# A nanobody against a cupin domain protein

The target is an (S)-ureidoglycine aminohydrolase cupin domain-containing protein from Burkholderiales.

Target sequence: MSIQKLESSSVAPTHTLPDWGAVGLPLGEPVCQLRGQKMVLPLNNQPEVGLWECSPGRFRRQVVSAETMHVLSGDAVFTPDGGAPVALCQGDVYFFPANTTGEWEIRSTMRKVYVLFKQD

Starting nanobody, numbered sequentially rather than by an antibody scheme: QVQLQESGGGLVQAGGSLRLSCAASGSLVSKLEMDWDRQAPGKQRELVATITSKGFTQYADSVKGRFTISRDNAKNTVYLQMNSLKPEDTAVYYCNADDRGGYLGLDDYWGQGTQVTVSS

Backbone model:
Amino acid sequence: MSIQKLESSSVAPTHTLPDWGAVGLPLGEPVCQLRGQKMVLPLNNQPEVGLWECSPGRFRRQVVSAETMHVLSGDAVFTPDGGAPVALCQGDVYFFPANTTGEWEIRSTMRKVYVLFKQD
Amino acid sequence: QVQLQESGGGLVQAGGSLRLSCAASGSLVSKLEMDWDRQAPGKQRELVATITSKGFTQYADSVKGRFTISRDNAKNTVYLQMNSLKPEDTAVYYCNADDRGGYLGLDDYWGQGTQVTVSS
Repeated sequence: MSIQKLESSSVAPTHTLPDWGAVGLPLGEPVCQLRGQKMVLPLNNQPEVGLWECSPGRFRRQVVSAETMHVLSGDAVFTPDGGAPVALCQGDVYFFPANTTGEWEIRSTMRKVYVLFKQD
Repeated sequence: QVQLQESGGGLVQAGGSLRLSCAASGSLVSKLEMDWDRQAPGKQRELVATITSKGFTQYADSVKGRFTISRDNAKNTVYLQMNSLKPEDTAVYYCNADDRGGYLGLDDYWGQGTQVTVSS
């Protein structure tokens, strides 16, 4: 196993990130557009680690896996179904338990490093 | 809802080529990120190549320049062209579908694997 790197993750210009398309469940306009790049790891596909960037807008979270995220830039609010809004701020790390459902509001283009835990 | 079937493995001499196919069922496969992973005896499974729904590709360092992942959405098929094969490429190769774009809210889907054996 060798050490792997996501180059320039915090500073890479948006247009250099692979296009991942629109979010799956947009809530009106503008429709969030995703860019990102997962790390290609010599691991059992677990956990998945990568870079994710999302343009402003609102959408429903569809990820069912537990997720740790480190916000590199931008800001957003996540409102869990039945819960109080949670502000996501640059520099902070958040853990979303498996099966967390709710709505994202991306207020300024948000970039995060994420770790997905795809199984129990 | 998504079923994957790998084919195209076999025995090949070092320096040779093989093309793996991953046939997918389900009308929404074109919206998924598709991966090839491999597992050699006594080794952990590793991600080999990935292709996003928009066609962006990434490769493990050990295969860059030798392997090419591609997709044909009209046929619901993903390919791995493997050139300049080495004995170290001997493994079971697995196809994987990842709905990280969020459209279907799906867990990962795996095929049953196809054996590639590269003789020295």

Nothing here was measured: all structures and effects on binding are computed predictions.

## The base of CDR3 and the edge of CDR2

The first variant makes the substitution Asn96→Asp at the base of the binder's CDR3, where the asparagine has no consistent contact with the target. Predicted binding is essentially unchanged, so the starting design remains the reference against which variants are compared. The aspartate finds no partner either, which probably explains why the added charge matters so little.

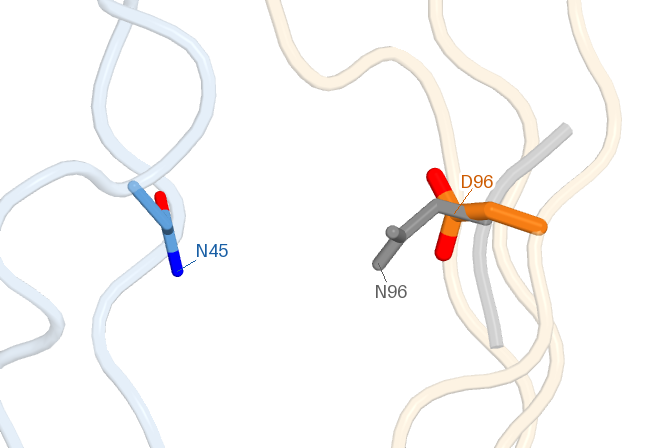
Asn96→Asp near target Asn45, with the old side chain in gray, the new one in orange and target residues in blue. Dashes in these pictures mark polar contacts in a single prediction; the text counts only contacts that most of the models share.

In CDR2, Phe56→Asn replaces a ring that rests against target Pro18. The variant ranks worse and is dropped. It cannot be placed reliably on the target, so its contacts are unknown. Aromatic rings pair well with proline, and a small polar amide is probably a poor replacement.

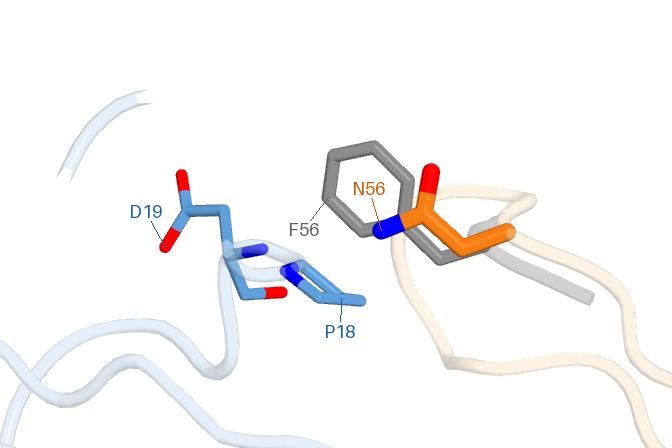
Phe56→Asn with target Pro18 and Asp19.

## CDR3 and the surface around target Lys38

Tyr103→Asn alters a CDR3 residue that only grazes target Gly24 and Gln62. Predicted binding is improved, and this variant becomes the reference. Asn103 lies against target Leu34 and hydrogen bonds to target Trp52, while the backbones of binder residues 101 and 104 gain hydrogen bonds to target Glu48 and Gln62, respectively. Binder Arg100 moves away from the like charge of target Lys38, though it also loses its salt bridge to Glu48. The smaller side chain seems to let the loop settle differently.

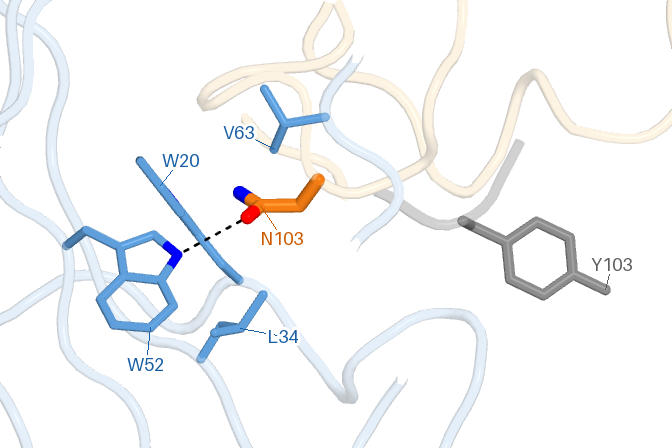
Tyr103→Asn with target Trp20, Leu34, Trp52 and Val63, the old binder overlaid on the new pose.

The next variant combines Glu33→Asp in CDR1, Thr50→Val in CDR2 and Asn103→His in CDR3. Glu33 and Thr50 lightly touch target Lys38, and Asn103 holds its contacts with target Leu34 and Trp52. The combination ranks far worse and is discarded. With no dependable model of the complex, the shorter acid, the lost hydroxyl and the bulkier ring all remain suspects.

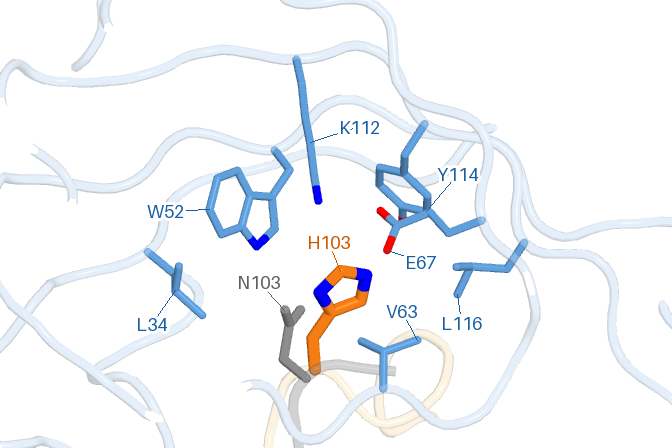
Asn103→His amid target residues including Leu34, Trp52 and Val63.

Gly102→Ala adds a methyl group where CDR3 brushes target Gln62, Val63 and Leu116. Predicted binding is reduced, and the glycine stays. Alanine makes the same faint contacts, so these do not explain the loss. The loop may need a backbone shape that glycine adopts more easily.

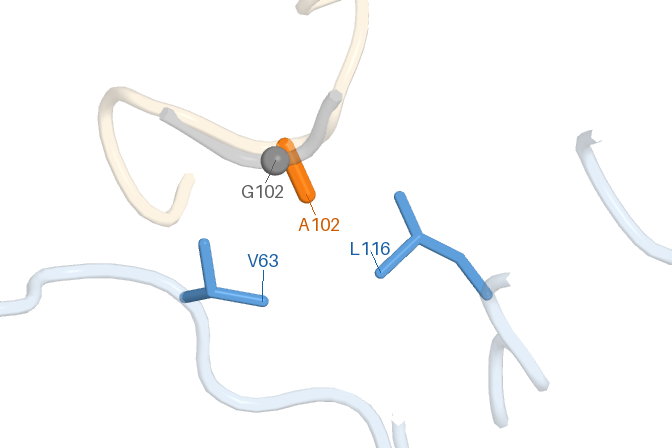
Gly102→Ala with target Val63 and Leu116.

Binder Asp35, in CDR1, forms a salt bridge with target Lys38, and Asp35→Tyr puts a large neutral ring in its place. Predicted binding is greatly reduced, no trustworthy pose emerges, and the aspartate is kept. The substitution probably both deprives the lysine of a countercharge and crowds it.

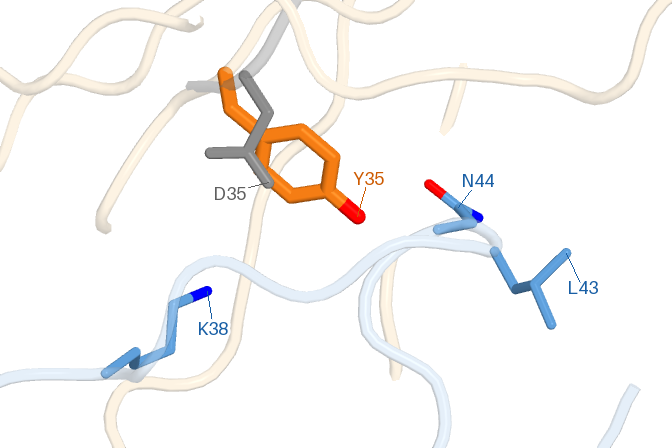
Asp35→Tyr with target Lys38, Leu43 and Asn44.

Arg100→His changes a CDR3 side chain that lies against target Trp20 and hydrogen bonds to its backbone. This variant ranks far better and takes over as the reference. His100 keeps the tryptophan contact and hydrogen bonds to target Glu48. Elsewhere, binder Thr50 closes against target Lys38, and binder Asp35 and Gln58 gain hydrogen bonds to target Asn45 and Gln37, respectively. The bonds from residue 101 to target Glu48 and from Asn103 to target Trp52 are lost. A compact, polar, mostly neutral ring plausibly fits beside the tryptophan and the nearby target lysines better than a long cation does.

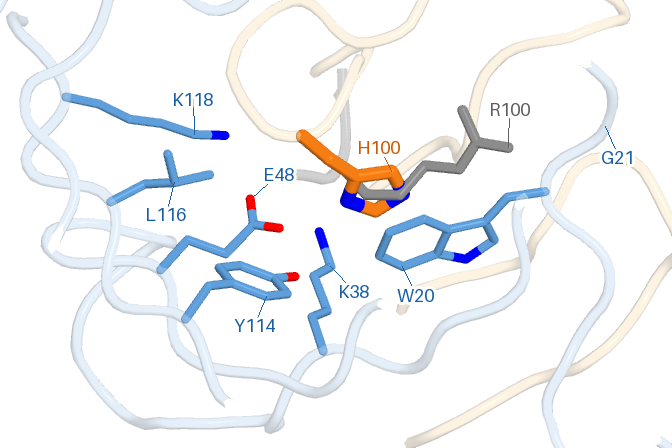
Arg100→His amid target residues including Trp20, Lys38, Glu48 and Lys118.

Glu33→Arg, Tyr59→Phe and Gly101→Ser come together, one in each CDR. Glu33 now forms a salt bridge with target Lys38, Tyr59 skims target Val40, and Gly101 makes a backbone hydrogen bond with target Val64. The variant ranks far worse, lacks a reliable pose and is set aside. Placing a positive charge beside the lysine is an obvious possible cause, but it is not tested alone.

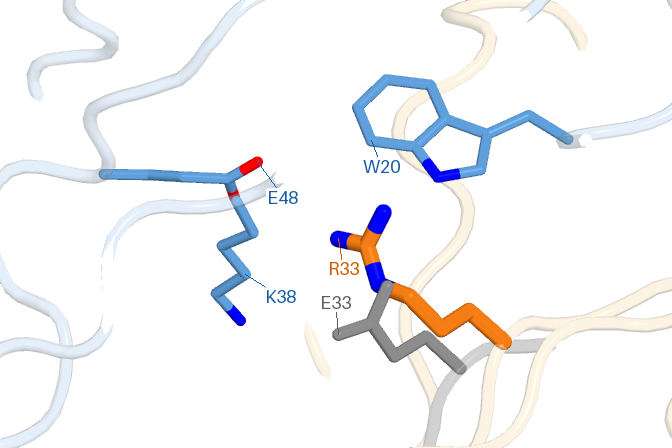
Glu33→Arg with target Trp20, Lys38 and Glu48.

Asp98→Ile removes a CDR3 acid that forms salt bridges with target Lys38 and Lys118 and hydrogen bonds to target Asn45, while sitting near the like charge of target Glu48. Predicted binding is sharply reduced, and the reference stands. Isoleucine hardly reaches the charged residues, and the contacts of binder Asp35 with target Asn45, Thr50 with target Lys38 and Phe56 with target Gln37 disappear. With the loop as it is, losing the salt bridges apparently costs more than relieving the repulsion gains.

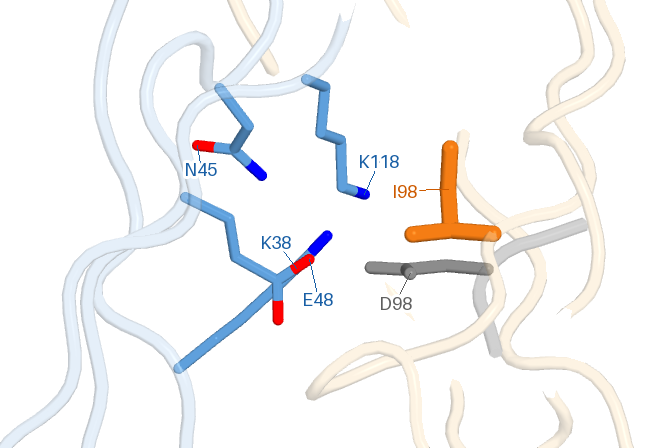
Asp98→Ile with target Lys38, Asn45, Glu48 and Lys118.

## CDR3 along target residues 20–24 and 62–65

Asp98→Ile appears again, now with Gly101→Asn and Asn103→Tyr. In the reference, Asp98 pairs with both target lysines, Gly101 bonds to the backbone of target Val64, and Asn103 touches target Leu34 and bonds to the backbone of target Gly24. The variant ranks better, and all three substitutions pass into the new reference.

Asn101 hydrogen bonds to the backbone of target Trp20, Gly21 and Ala22, nestles against Val23 and Leu34, and pairs its own backbone with Gly24. Tyr103 covers target Gly24 and bonds to the backbone of Ala22. Binder Gly102 gains a bond to target Gln62 and binder Asp107 engages target Val63 and Val64, while His100 loses its bond to target Glu48. Ile98 still makes little contact. Because it lowers predicted binding alone, the gain presumably depends on the changes at 101 and 103, whose shares cannot be separated. Tyrosine's return also suggests that the preferred residue at 103 depends on the surrounding loop.

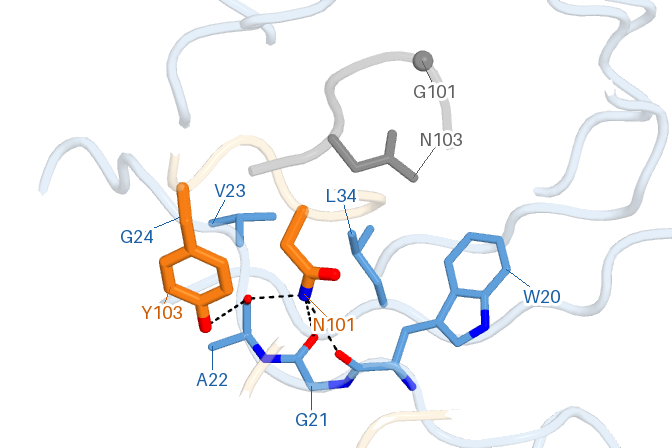
Gly101→Asn and Asn103→Tyr with target residues 20–24 and Leu34, the old binder overlaid on the new pose.

Phe56→Leu, His100→Leu and Asp107→Arg are tried together. Phe56 contacts target Pro18 and Gln37, His100 rests on target Trp20, and Asp107 touches target Val63 while hydrogen bonding to Val64 and Ser65. Predicted binding is much reduced, and none is retained. The leucines still reach target Pro18 and Trp20, but Arg107 keeps only a contact with target Val64, without the hydrogen bonds. Binder Glu33 and Thr50 also loosen against target Lys38. Any of the three substitutions could contribute.

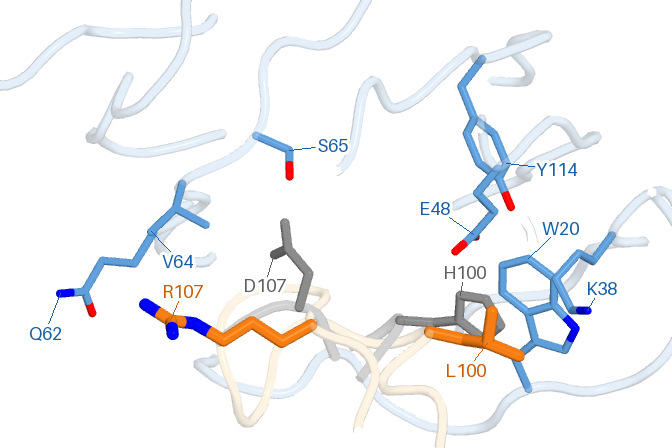
Asp107→Arg and His100→Leu amid target residues including Trp20, Val64 and Ser65.

Leu104→Phe enlarges a CDR3 residue whose backbone hydrogen bonds to target Gln62. The variant ranks about level with the reference, which keeps its leucine. The same bond persists with phenylalanine, as expected for a contact that does not use the side chain.

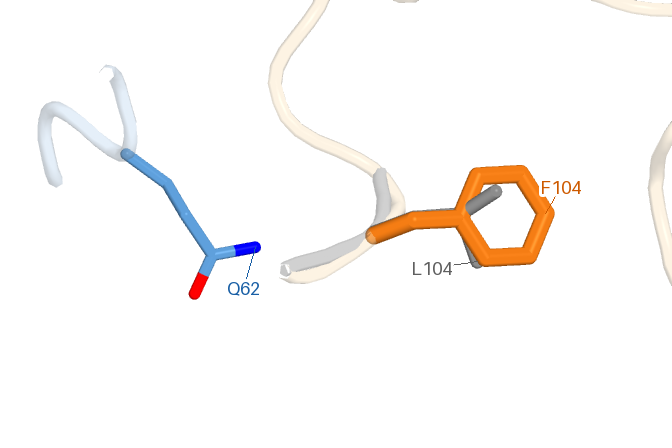
Leu104→Phe with target Gln62.

## The flanks of target Trp20 and Lys38

Glu33→Asp, Thr52→Gly and Tyr59→Arg alter the binder's salt bridge to target Lys38, a light CDR2 contact with target Asp19 and Trp20, and another with target Val40, respectively. The result ranks far worse and is not carried forward. Asp33 no longer meets the lysine, Gly52 has no lasting contact, and Arg59 still only skims the valine. Binder His100 regains target Glu48, but Asn101 loses target Val23. Aspartate may be too short for the salt bridge, although its effect is not isolated.

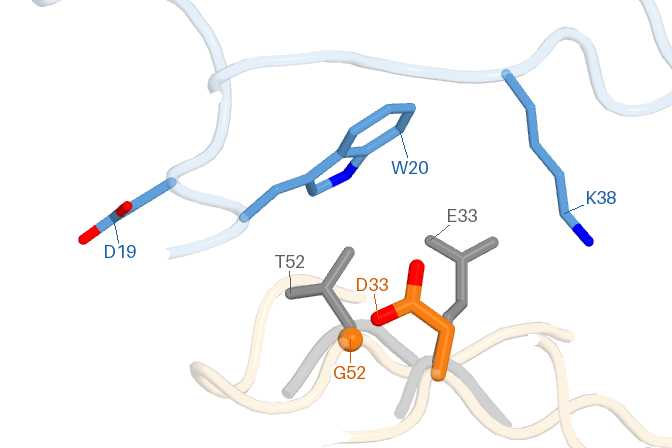
Glu33→Asp and Thr52→Gly with target Asp19, Trp20 and Lys38.

Another variant joins Thr52→Ala, Asn101→Asp and Leu106→Val. Thr52 and Leu106 sit at the margins, near target Trp20 and Val64 respectively, whereas Asn101 is bonded along the backbone of target residues 20–24. It ranks far below the reference and is dropped. The marginal contacts survive, but Asp101 leaves that stretch for target Val63, and binder Tyr103 loses its bond to target Ala22. Asparagine's amide can donate hydrogen bonds to backbone carbonyls and a carboxylate cannot, which makes position 101 the likeliest cause among the three.

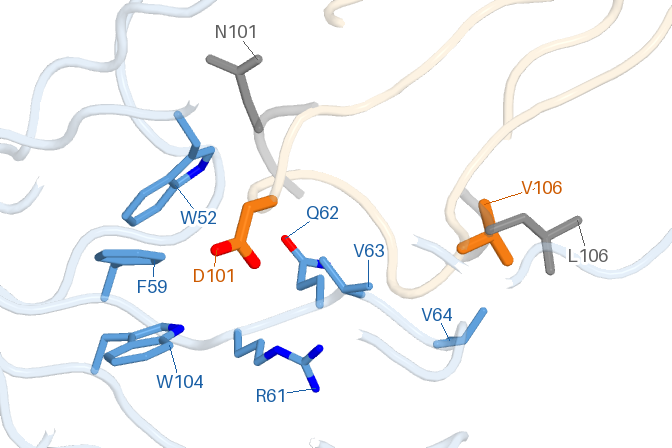
Asn101→Asp and Leu106→Val amid target residues including Gln62, Val63 and Val64.

Asn101→Gln keeps the amide that bonds to target Trp20, Gly21 and Ala22 but extends it by one carbon. Predicted binding is reduced, so asparagine remains. Glutamine occupies the same site and still bonds to the backbone of target Trp20 and Gly24, yet loses the hydrogen bonds to Gly21 and Ala22. Length appears to matter here as well as chemistry.

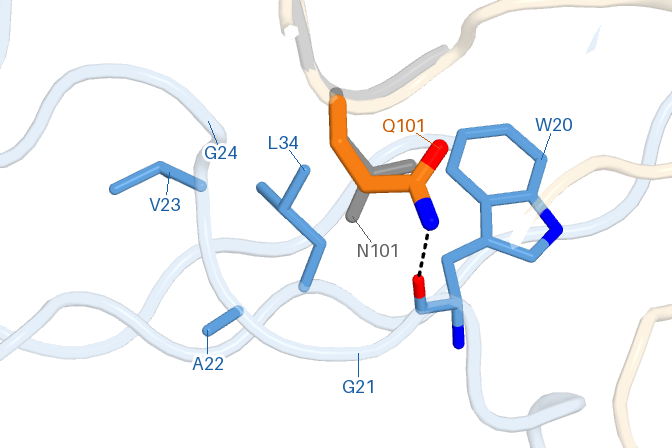
Asn101→Gln with target residues 20–24 and Leu34.

Glu33→Asp, Asn101→Ile and Asp107→Lys change the binder's polar links to target Lys38, residues 20–24, and Val64 and Ser65, respectively. The variant ranks far worse and is discarded. Its position on the target is too uncertain to interpret. Isoleucine cannot supply the amide's hydrogen bonds, but the other two substitutions may matter as well.

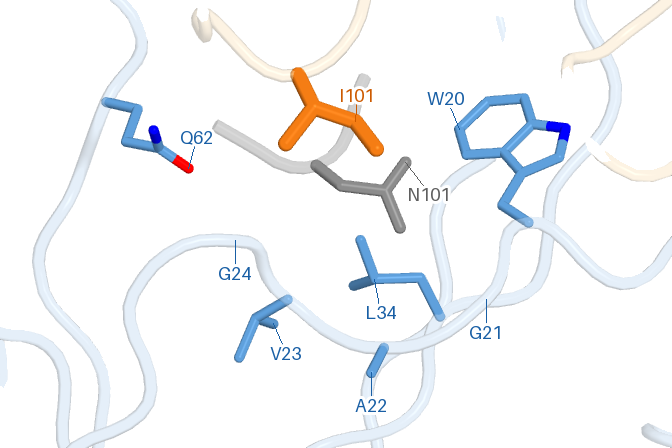
Asn101→Ile with target residues 20–24, Leu34 and Gln62.

His100→Leu now comes alone, replacing the ring that lies against target Trp20. Predicted binding is greatly reduced, and histidine is kept. Leucine still touches the tryptophan, but the backbones of binder residues 100 and 101 now bond to target Arg61, and Asn101 loses target Gly21. Binder Gln58 also loses its hydrogen bond to target Gln37. Histidine's flat, polar ring may position the loop in a way that neither leucine nor arginine does. This substitution could also account for much of the loss in the earlier variant containing it.

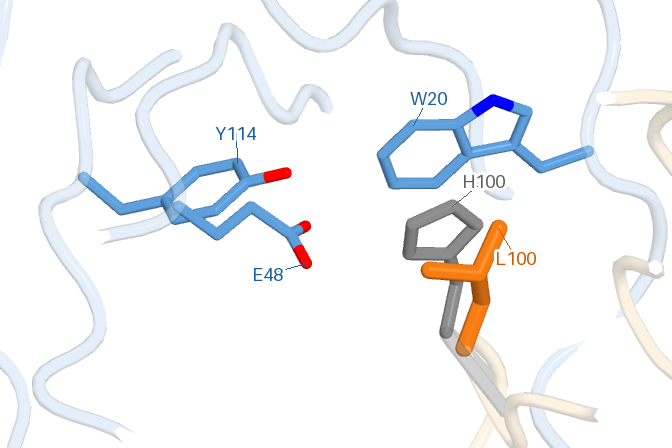
His100→Leu with target Trp20, Glu48 and Tyr114.

Ser53→Phe and Gln58→Tyr in CDR2 accompany Tyr103→Trp in CDR3. Ser53 is just within reach of target Trp20, and Tyr103 contacts target Ala22 and Gly24. Gln58 lies against target Gln37 and Val40, hydrogen bonding to Gln37 and the backbone of Lys38. The variant ranks far worse, yields no credible placement and is dropped. Crowding by the larger side chains or loss of the glutamine's bonds could be responsible.

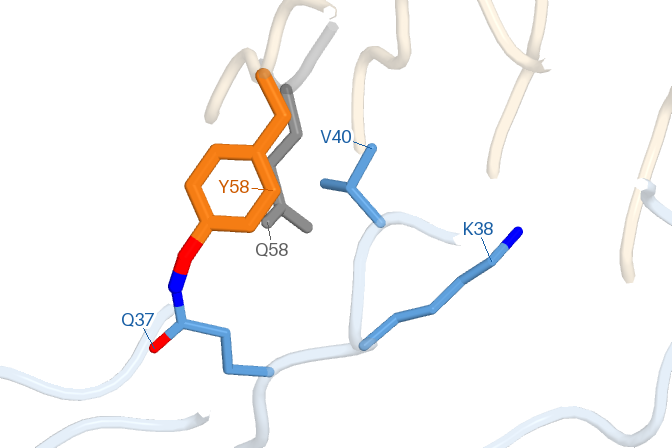
Gln58→Tyr with target Gln37, Lys38 and Val40.

Asp35→Phe replaces the binder's short acid, still paired with target Lys38, with a nonpolar ring. Predicted binding is strongly reduced, and the reference is retained. As with tyrosine, no reliable complex results, consistent with a need for negative charge, small size or both.

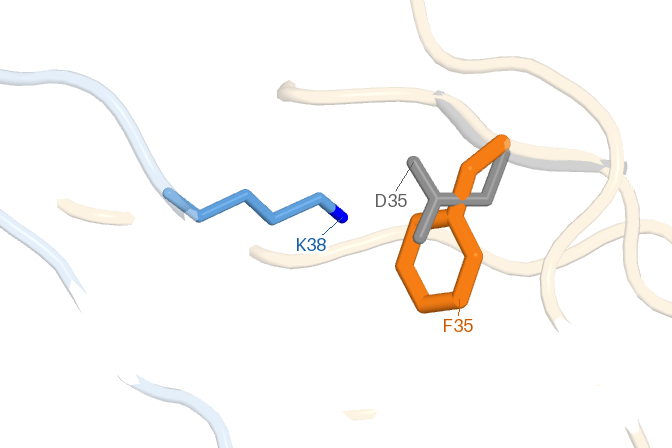
Asp35→Phe with target Lys38, the variant overlaid on the earlier design's pose.

## What the target asks of a binder

The best design carries Asp98→Ile, Arg100→His and Gly101→Asn, with position 103 back at its original tyrosine. It ranks far better than the start, and its interface is predicted with confidence.

Final sequence: QVQLQESGGGLVQAGGSLRLSCAASGSLVSKLEMDWDRQAPGKQRELVATITSKGFTQYADSVKGRFTISRDNAKNTVYLQMNSLKPEDTAVYYCNAIDHNGYLGLDDYWGQGTQVTVSS

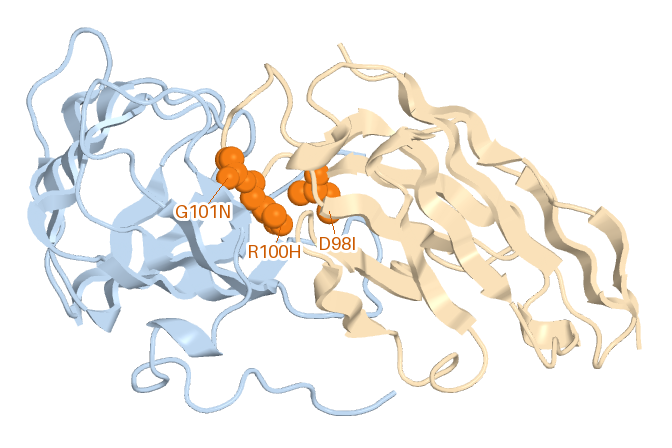
The final complex, with the target in pale blue, the binder in pale orange and side chains that differ from the start as orange spheres.

The predictions favor acidic partners for the target's lysines: binder Glu33 and Asp35 for Lys38, and Asp108 for Lys118. Aromatic rings at 35 fare badly. Shortening Glu33 or reversing its charge also looks unfavorable, though only combined variants test this. In CDR2, the models favor Phe56 against target Pro18 and place Gln58 in hydrogen bonds with target Gln37 and Lys38.

In CDR3, the predictions prefer histidine at 100 beside target Trp20, a short amide at 101 to bond with the target backbone at residues 20–22, and glycine at 102. Tyr103 and Asp107 add contacts on either side of the loop, although their contributions in this design are not isolated. Positions 96 and 104 tolerate the substitutions tried.

The predictions argue against leucine or arginine at 100, a longer or charged side chain at 101, and removing Asp98 without the accompanying changes at 101 and 103. Overall, they favor polar groups of the right length and charge over added hydrophobic bulk.